Interviewer: The target is a GatB/YqeY domain-containing protein from Gammaproteobacteria, with this sequence: MTLLEQLKNEMKNAMRAKDKLRLGVIRMALSAVKQAEIDHNTEATNDNVIVILTKMVKQRRESIKMFSEGGRDDMAEIEKAEVVVLEDFLPQPLSQEEINTLISKAITESEATSMAEIGKVMAILKPAMQGKADLGAVSAQVRTALQ

The starting binder is: SRVLLELLIRLKEAQLEFNEDVRSPEAAETLRSVAQESVRATEAMDDPKVAGQIRNVKSVAESALVYIAVEEAAQ

Predicted complex (target, then binder):
């Protein structure tokens, strides 16, 4: 099931549950995806949806700070609840075991044997790990493995 | 910035009304007003970080208006 399909499905669930906050957040996410599809004249990919949701989270964290500093903790709490909704749709982080497995596979597939070849390893890892792992930490782990 | 905070408050109030009634003409009018004021406020803002944040308010208001237009067309 694509992330866009998950959003549409969860919109229906929120409507049935009469969860107005969750429904409002999902509607805004779907609107942002629709706007991106129109702007690019193509269907949104899972990666496109992840970027959109991540931006929405960042914007709300900025608003939380503004509302709190402006004495509107009531609105800051609403924003925090909206972040929780959005984060339900973002990828779960990879476990360290999953990261270790992907690194081993990427080193084997690239045939990399030295630090000079780390770019080959990271080119394989980036698509598999985008949004699910700290790529800086992964890069450090790959460097250690290639020593 | 006071201008950014006031725009954020108005945007949030409109979004909350929108959550209660996706067809609310009051919410739609507030969203349009917030978008227009955000354009003027961005042009008047000397601090580029704050100007960028005000532009984001405009973008959010416009996204909500797109959703309302799609809902009205689906009737």
């Amino acid at each position: 099931m694509t992330l866009l399909e998950q959003l549409k499905n969860e919109m229906k669930n929120a409507m049935r549950a009469k969860d107005k906050l969750r429904l409002g957040v999902i509607r805004m996410a779907l609107s942002a995806v629709k706007q991106a599809e129109i702007d690019h004249n193509t269907e949104a990919t899972n990666d496109n949806v992840i970027v959109i949701l991540t931006k929405m989270v960042k914007q709300r964290r900025e608003s939380i700070k503004m509302f709190s500093e402006g004495g509107r903790d009531d609105m800051a709490e609403i924003e925090k609840a909206e972040v929780v909704v959005l984060e339900d749709f973002l990828p779960q982080p990879l476990s360290q075991e999953e990261i270790n497995t992907l690194i081993s596979k990427a080193i084997t597939e690239s045939e990399a044997t030295s630090m000079a070849e780390i770019g080959k390893v990271m080119a394989i890892l980036k698509p598999a790990m985008q949004g699910k792992a700290d790529l800086g930490a992964v890069s450090a782990q790959v460097r250690t493995a290639l020593q | 910035s006071r201008v950014l905070l006031e725009l954020l408050i108005r945007l949030k109030e409109a979004q909350l009304e929108f959550n209660e009634d996706v067809r609310s003409p009051e919410a739609a009018e507030t969203l349009r007003s917030v978008a227009q004021e955000s354009v003027r406020a961005t042009e008047a803002m000397d601090d580029p970080k704050v100007a960028g944040q005000i532009r984001n308010v405009k973008s959010v208001a416009e996204s909500a208006l797109v959703y309302i237009a799609v809902e009205e067309a689906a009737q």

Nothing here is measured: the structures and all effects on binding are a model's predictions. What does the binder mutation V50T do?

Designer: Computed binding stays about level, so the starting design remains the incumbent. Position 50 lies in a binder loop, and neither valine nor the similarly sized, more polar threonine keeps any lasting contact with the target.

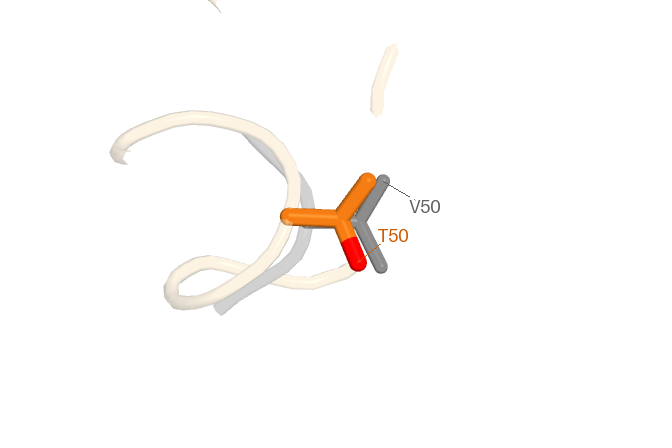
Close-up of V50T, with the old side chain gray and the new one orange; target residues, blue in these views, are too distant to appear here. Dashes in these pictures mark polar contacts in a single prediction; some don't hold up in repeat predictions, and the text doesn't count them.

Interviewer: What about L5E, in the binder's first helix?

Designer: It is predicted to weaken binding greatly and is dropped. Leucine rests against the target's M66, F67 and G70, whereas glutamate keeps only M66. The likely problem is that a charged carboxylate gains little from this nonpolar patch and pays a price for shedding water there.

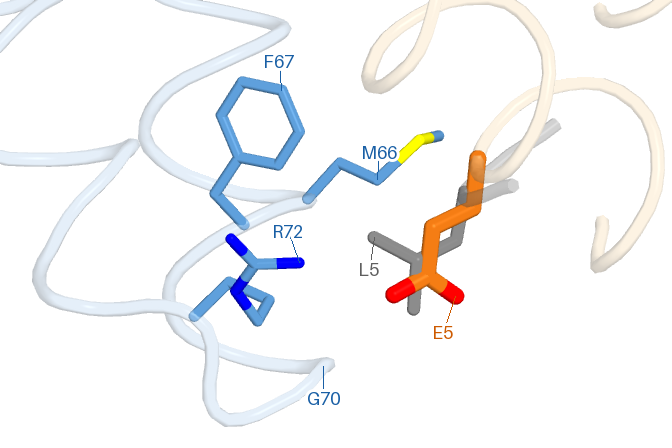
L5E with target residues M66, F67, G70 and R72.

Interviewer: How does N56T fare in the third helix?

Designer: It roughly ties with the incumbent and is not kept. Asparagine only grazes the target's Q59, while threonine, with its methyl group, settles against it. That closer fit brings no clear predicted benefit.

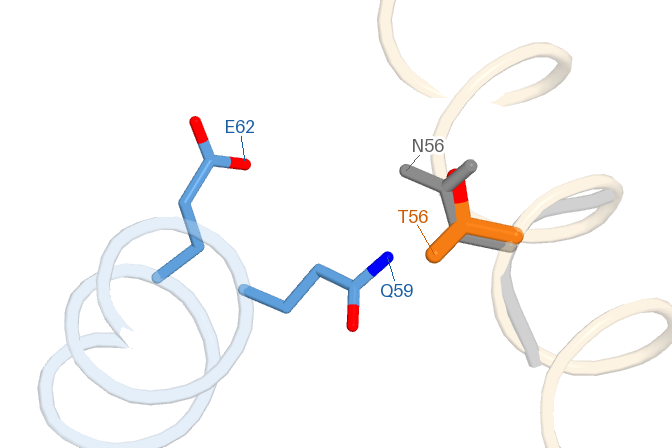
N56T beside the target's Q59 and E62.

Interviewer: And a larger residue there, N56Y?

Designer: The calculation again has no real preference, so asparagine stays. Tyrosine reaches further, lying against the target's K55 as well as Q59. A ring can cover the carbon stems of such polar side chains, but covering these seems to be worth little.

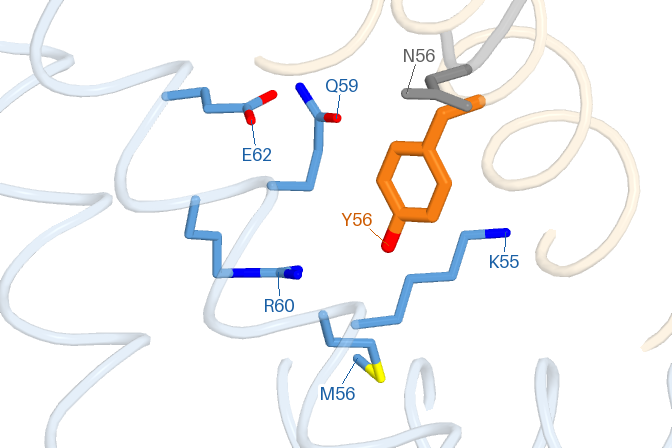
N56Y among target residues K55, M56, Q59, R60 and E62.

Interviewer: Back in the first helix, what happens with E13D?

Designer: Predicted binding is essentially unchanged, and the incumbent stands. Glutamate leans on the target's M75, which the shorter aspartate scarcely reaches. With the negative charge preserved, close packing at this spot appears dispensable.

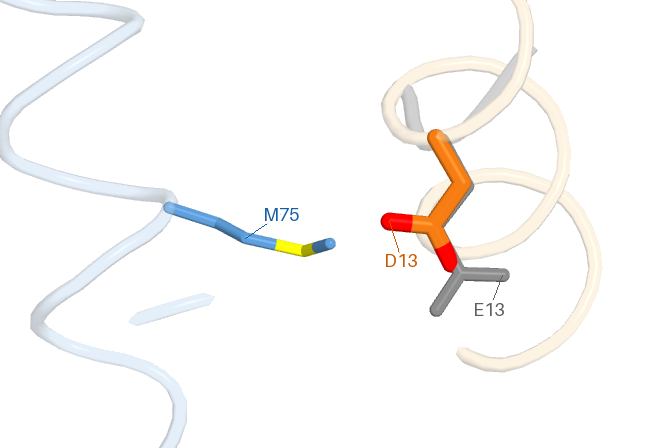
E13D next to the target's M75.

Interviewer: What comes of S63H in the binder's third helix?

Designer: It is about equal by the score and is not adopted. The backbone hydrogen bond involving the target's S31 survives, and the histidine ring adds packing against the target's A32 and Q35. There is evidently room for a larger side chain, but no clear reward.

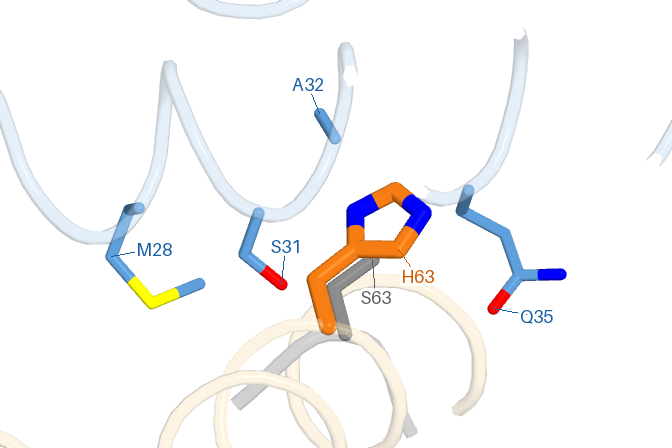
S63H with the target's M28, S31, A32 and Q35.

Interviewer: And N19Q, in the first helix?

Designer: Computed binding hardly moves, so N19 stays. Asparagine brushes the target's K20, L21 and G24, and the longer glutamine adds only a faint touch on E82. Elsewhere, binder Q15 gains contact with target M28 as binder A64 loses it, and binder S63 gives up its backbone hydrogen bond to target S31. These changes may offset one another.

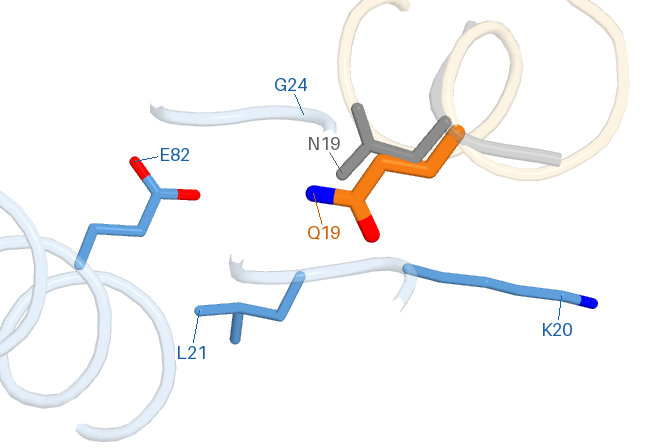
N19Q near target residues K20, L21, G24 and E82.

Interviewer: What does I9S do in that same helix?

Designer: It gives a poorer predicted binder and is rejected. Isoleucine fits against the target's F67 and M75, while serine only skims those residues and R72. Binder Y67 also loses its packing against target S31. A small hydroxyl-bearing side chain probably cannot cover the hydrophobic surface that isoleucine does.

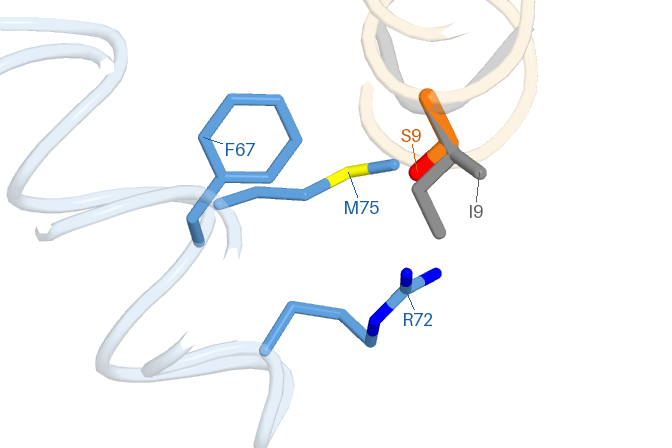
I9S alongside the target's F67, R72 and M75.

Interviewer: How about L31F, in the binder's second helix?

Designer: That mutation is favored by the calculation, and the design carrying it becomes the incumbent. Neither leucine nor phenylalanine makes sustained contact with the target, so the contacts do not explain the gain. The larger ring might alter how the binder's own helices pack, but that is conjecture.

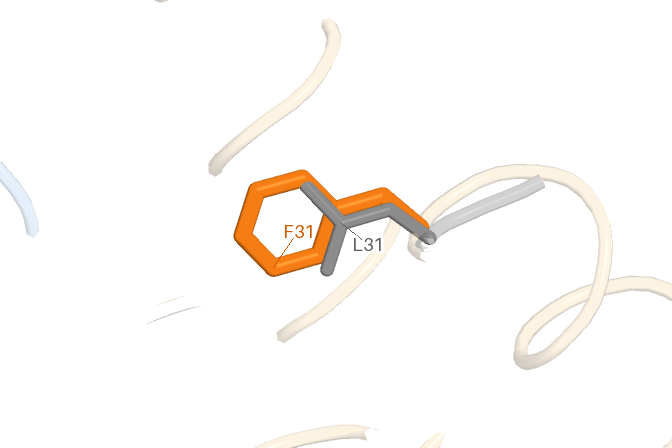
L31F, with no target residue near enough to be drawn.

Interviewer: With L31F in place, what is the effect of L5K?

Designer: Computed binding goes down sharply, and leucine stays. In this incumbent it contacts the target's M66 and F67, and lysine retains only M66. Since glutamate also fares badly, the sign of the charge seems not to be the issue. This nonpolar patch probably suits neither sign.

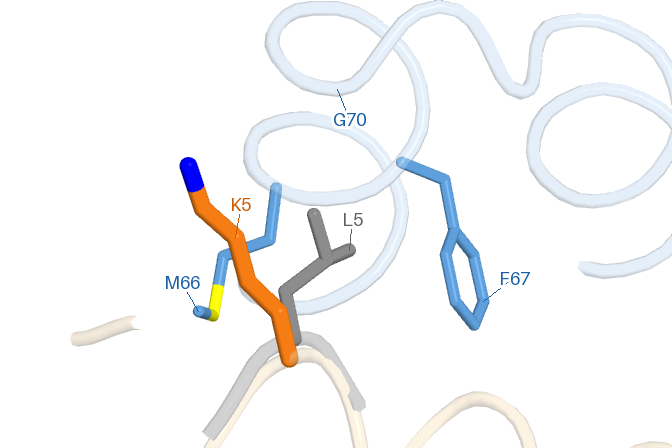
L5K with target residues M66, F67 and G70.

Interviewer: What happens with I54R, in the third helix?

Designer: It is superior by the score, making L31F+I54R the incumbent. Neither isoleucine nor arginine steadily touches the target, but the binder shifts its placement. Binder L5 gains target G70, and binder Q15 now packs against target M28 and hydrogen-bonds to target E82. Meanwhile, binder L4 and L5 leave target M66, and binder F18 leaves target R27. Replacing a branched hydrophobic residue with a long charged one may help indirectly through this repositioning, though no single contact can take the credit.

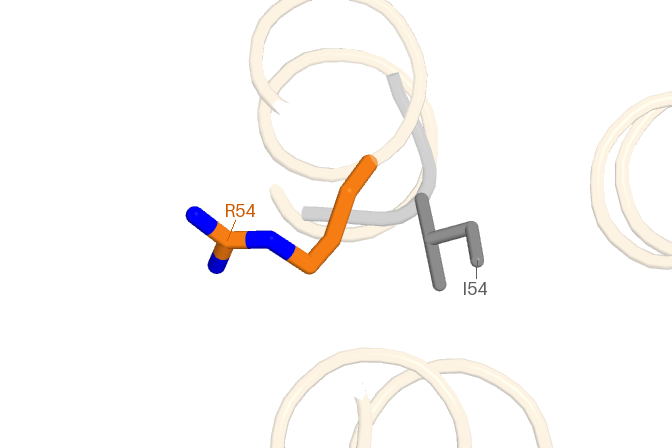
I54R, with the old binder laid onto the new pose and no target residue close enough to show.

Interviewer: On that background, how does E13L fare?

Designer: It is strongly disfavored by the calculation and is discarded. Leucine contacts the target's M75, as glutamate does, so the differences lie elsewhere. Binder L4 and L5 return to target M66, and binder K12 gains target I78. However, binder L8 loses target S63, and binder Q15 loses both target M28 and its hydrogen bond to target E82.

This partly undoes the changes that accompany I54R. Given that aspartate is tolerated in the starting design, an acidic or at least polar residue here may help keep the helix favorably placed. A neighboring methionine does not automatically call for a hydrophobic partner.

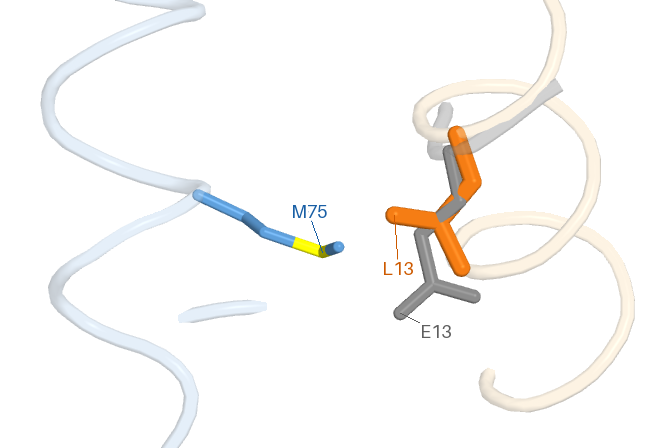
E13L beside target residue M75.

Interviewer: What about V22P, in a binder loop?

Designer: Predicted binding is much the same, and valine is retained. Valine lies against the target's R27, while proline makes only glancing contact. The loop appears to accept proline's restricted backbone, and the looser contact has little apparent cost.

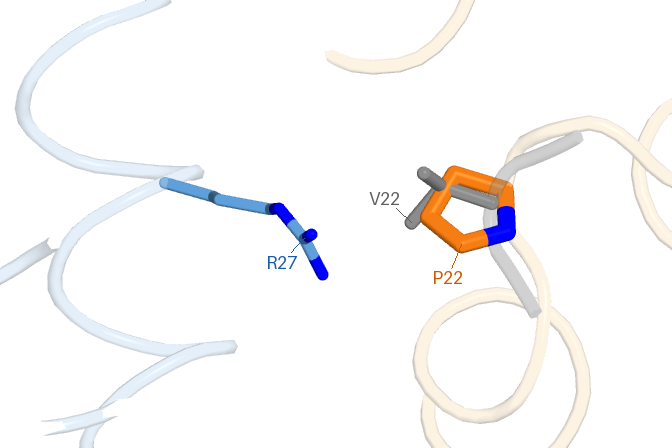
V22P near the target's R27.

Interviewer: And S59F, in the binder's third helix?

Designer: The score barely separates it from the incumbent, which stays. Serine hydrogen-bonds to the target's Q59, including through the backbone. Phenylalanine replaces that with packing against target K55 and Q59. Binder V66 also gains target S31, while binder V57 loses target M66 and binder S63 loses its hydrogen bond to target Q59. The new packing may roughly compensate for what is lost.

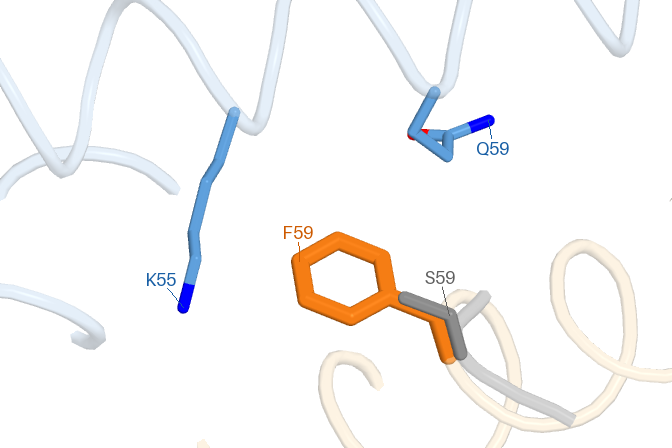
S59F with target residues K55 and Q59.

Interviewer: Further along that helix, what does V70M do?

Designer: It is neither favored nor disfavored to any clear degree, and is not carried forward. Valine touches the target's S31 and K34, and the longer, flexible methionine extends to Q35 too. Binder V66 also picks up target S31. Once more, added packing on this polar stretch seems to earn little.

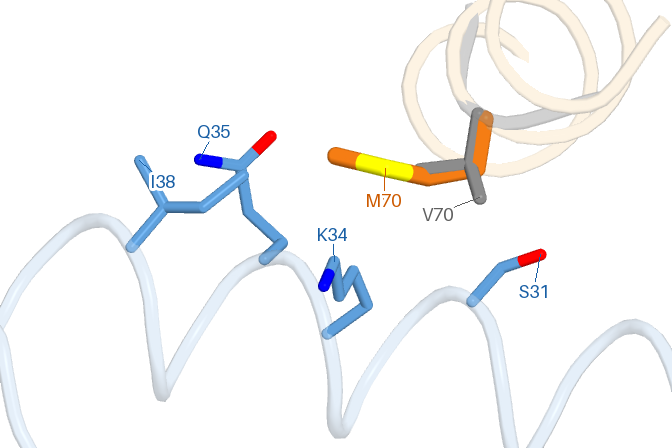
V70M among the target's S31, K34, Q35 and I38.

Interviewer: How does L16M fare in the first helix?

Designer: Computed binding holds about steady, so leucine remains. Both side chains sit against the target's I78, as suits hydrophobic residues of similar size. Binder Q15 loses its hydrogen bond to target E82, which suggests that this bond is not essential.

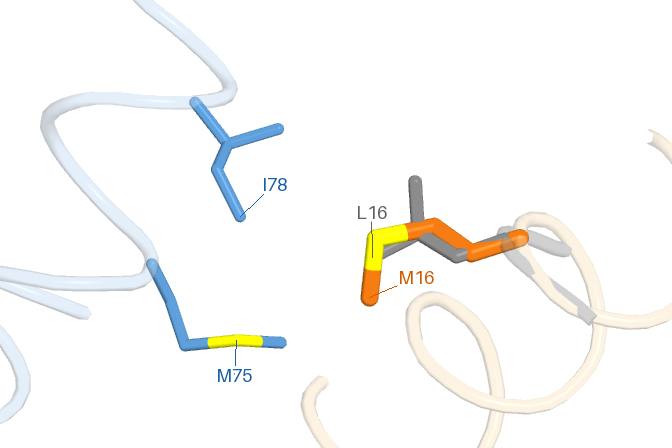
L16M next to target residues M75 and I78.

Interviewer: What is the result of L5Q?

Designer: It comes out about even by the score, and the incumbent is unchanged. Leucine in this pose rests on the target's F67 and G70, while glutamine merely brushes M66, E69 and G70. Binder K12 gains packing against target F67 and I78, and binder Q53 gains a hydrogen bond to target E69, though binder Q15 loses its bond to target E82.

So losing this leucine is not always costly. A neutral amide may be easier to accommodate than a charge, and the new contacts may compensate. But L5E and L5K both precede the shift in pose, so the effects of charge and background cannot be separated.

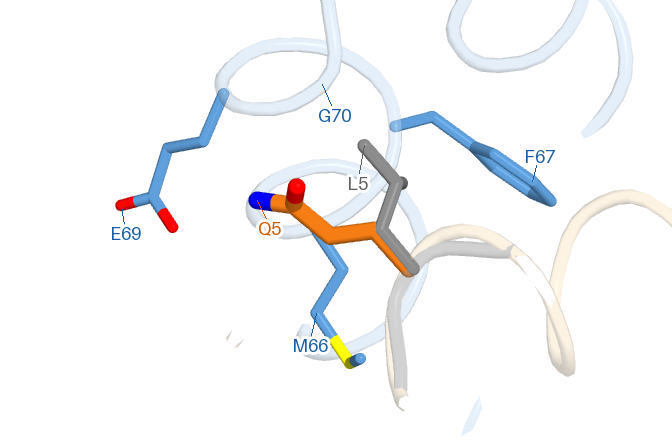
L5Q with the target's M66, F67, E69 and G70.

Interviewer: What about V70A, in the third helix?

Designer: It is predicted to leave binding about where it is, and valine stays. Alanine keeps the target's S31 but no longer reaches K34, while binder V66 gains target S31. Taken with V70M, this suggests that side-chain size matters little here.

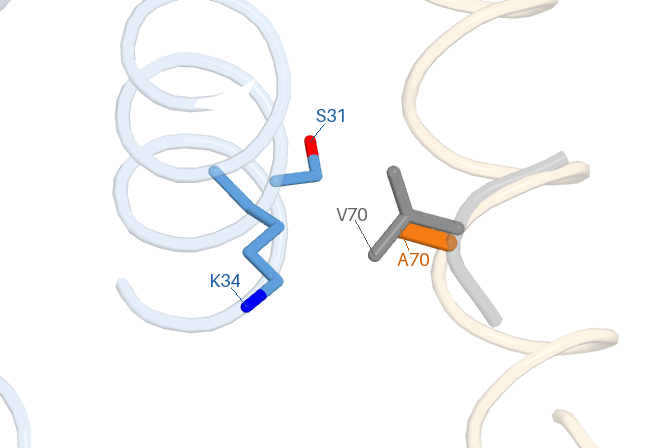
V70A beside target residues S31 and K34.

Interviewer: And Q15F, in the first helix?

Designer: It makes a comparable predicted binder and is not kept. Phenylalanine preserves the packing against target M28 but cannot form glutamine's hydrogen bond to target E82. Binder K12 gains target F67 and I78, and binder N19 gains target G24. The hydrogen bond again looks dispensable, so its loss alone is unlikely to explain E13L.

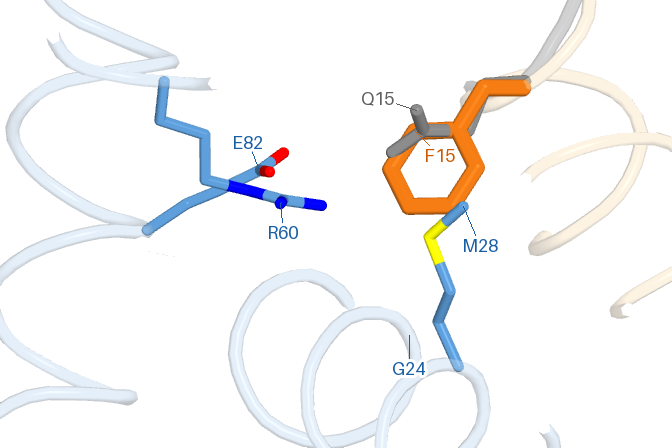
Q15F among target residues G24, M28, R60 and E82.

Interviewer: Which design is best overall?

Designer: The one carrying L31F+I54R, which is far superior to the start by the score and has a confidently predicted interface. Its sequence is: SRVLLELLIRLKEAQLEFNEDVRSPEAAETFRSVAQESVRATEAMDDPKVAGQRRNVKSVAESALVYIAVEEAAQ

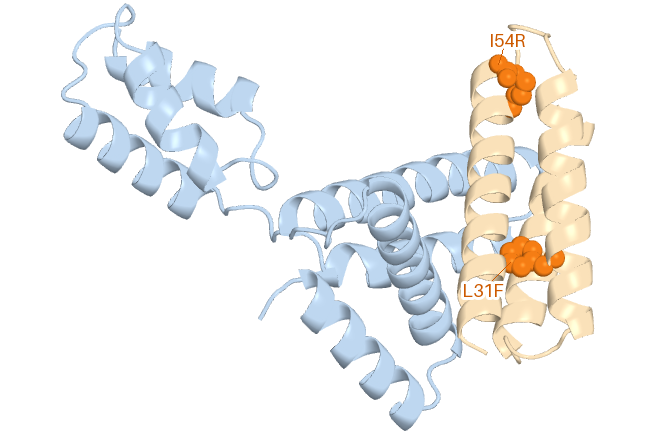
The whole final complex, with the target pale blue, the binder pale orange and the side chains changed by L31F+I54R as orange spheres.

Interviewer: What does this target want from a binder?

Designer: The predictions favor a first helix that covers the target's nonpolar surface around M66, F67, G70, M75 and I78, using binder L5, L8, I9 and L16. Position 9 prefers hydrophobic bulk to serine, position 16 accepts leucine or methionine, and position 5 tolerates glutamine in the final pose. Complementary charges lie alongside: binder K12 forms salt bridges with target E79 and E82, and binder E20 with target K20. The roles of L8, K12 and E20 rest on the modelled structures alone, since no trial changes them.

The third helix supplies most of the remaining interface. Binder Q53 and V57 meet target M66, binder N56 hydrogen-bonds to target S63, binder S59 and S63 hydrogen-bond to target Q59, and binder Y67 lies against target R27, M28 and S31. Larger side chains at binder positions 56, 59, 63 and 70 bring no clear computed gain.

The predictions disfavor a charge at binder position 5, at least in the earlier pose, along with serine at 9 and leucine in place of the acidic residue at 13. They favor keeping the binder's F31 and R54, which appear to help indirectly, without lasting target contacts of their own.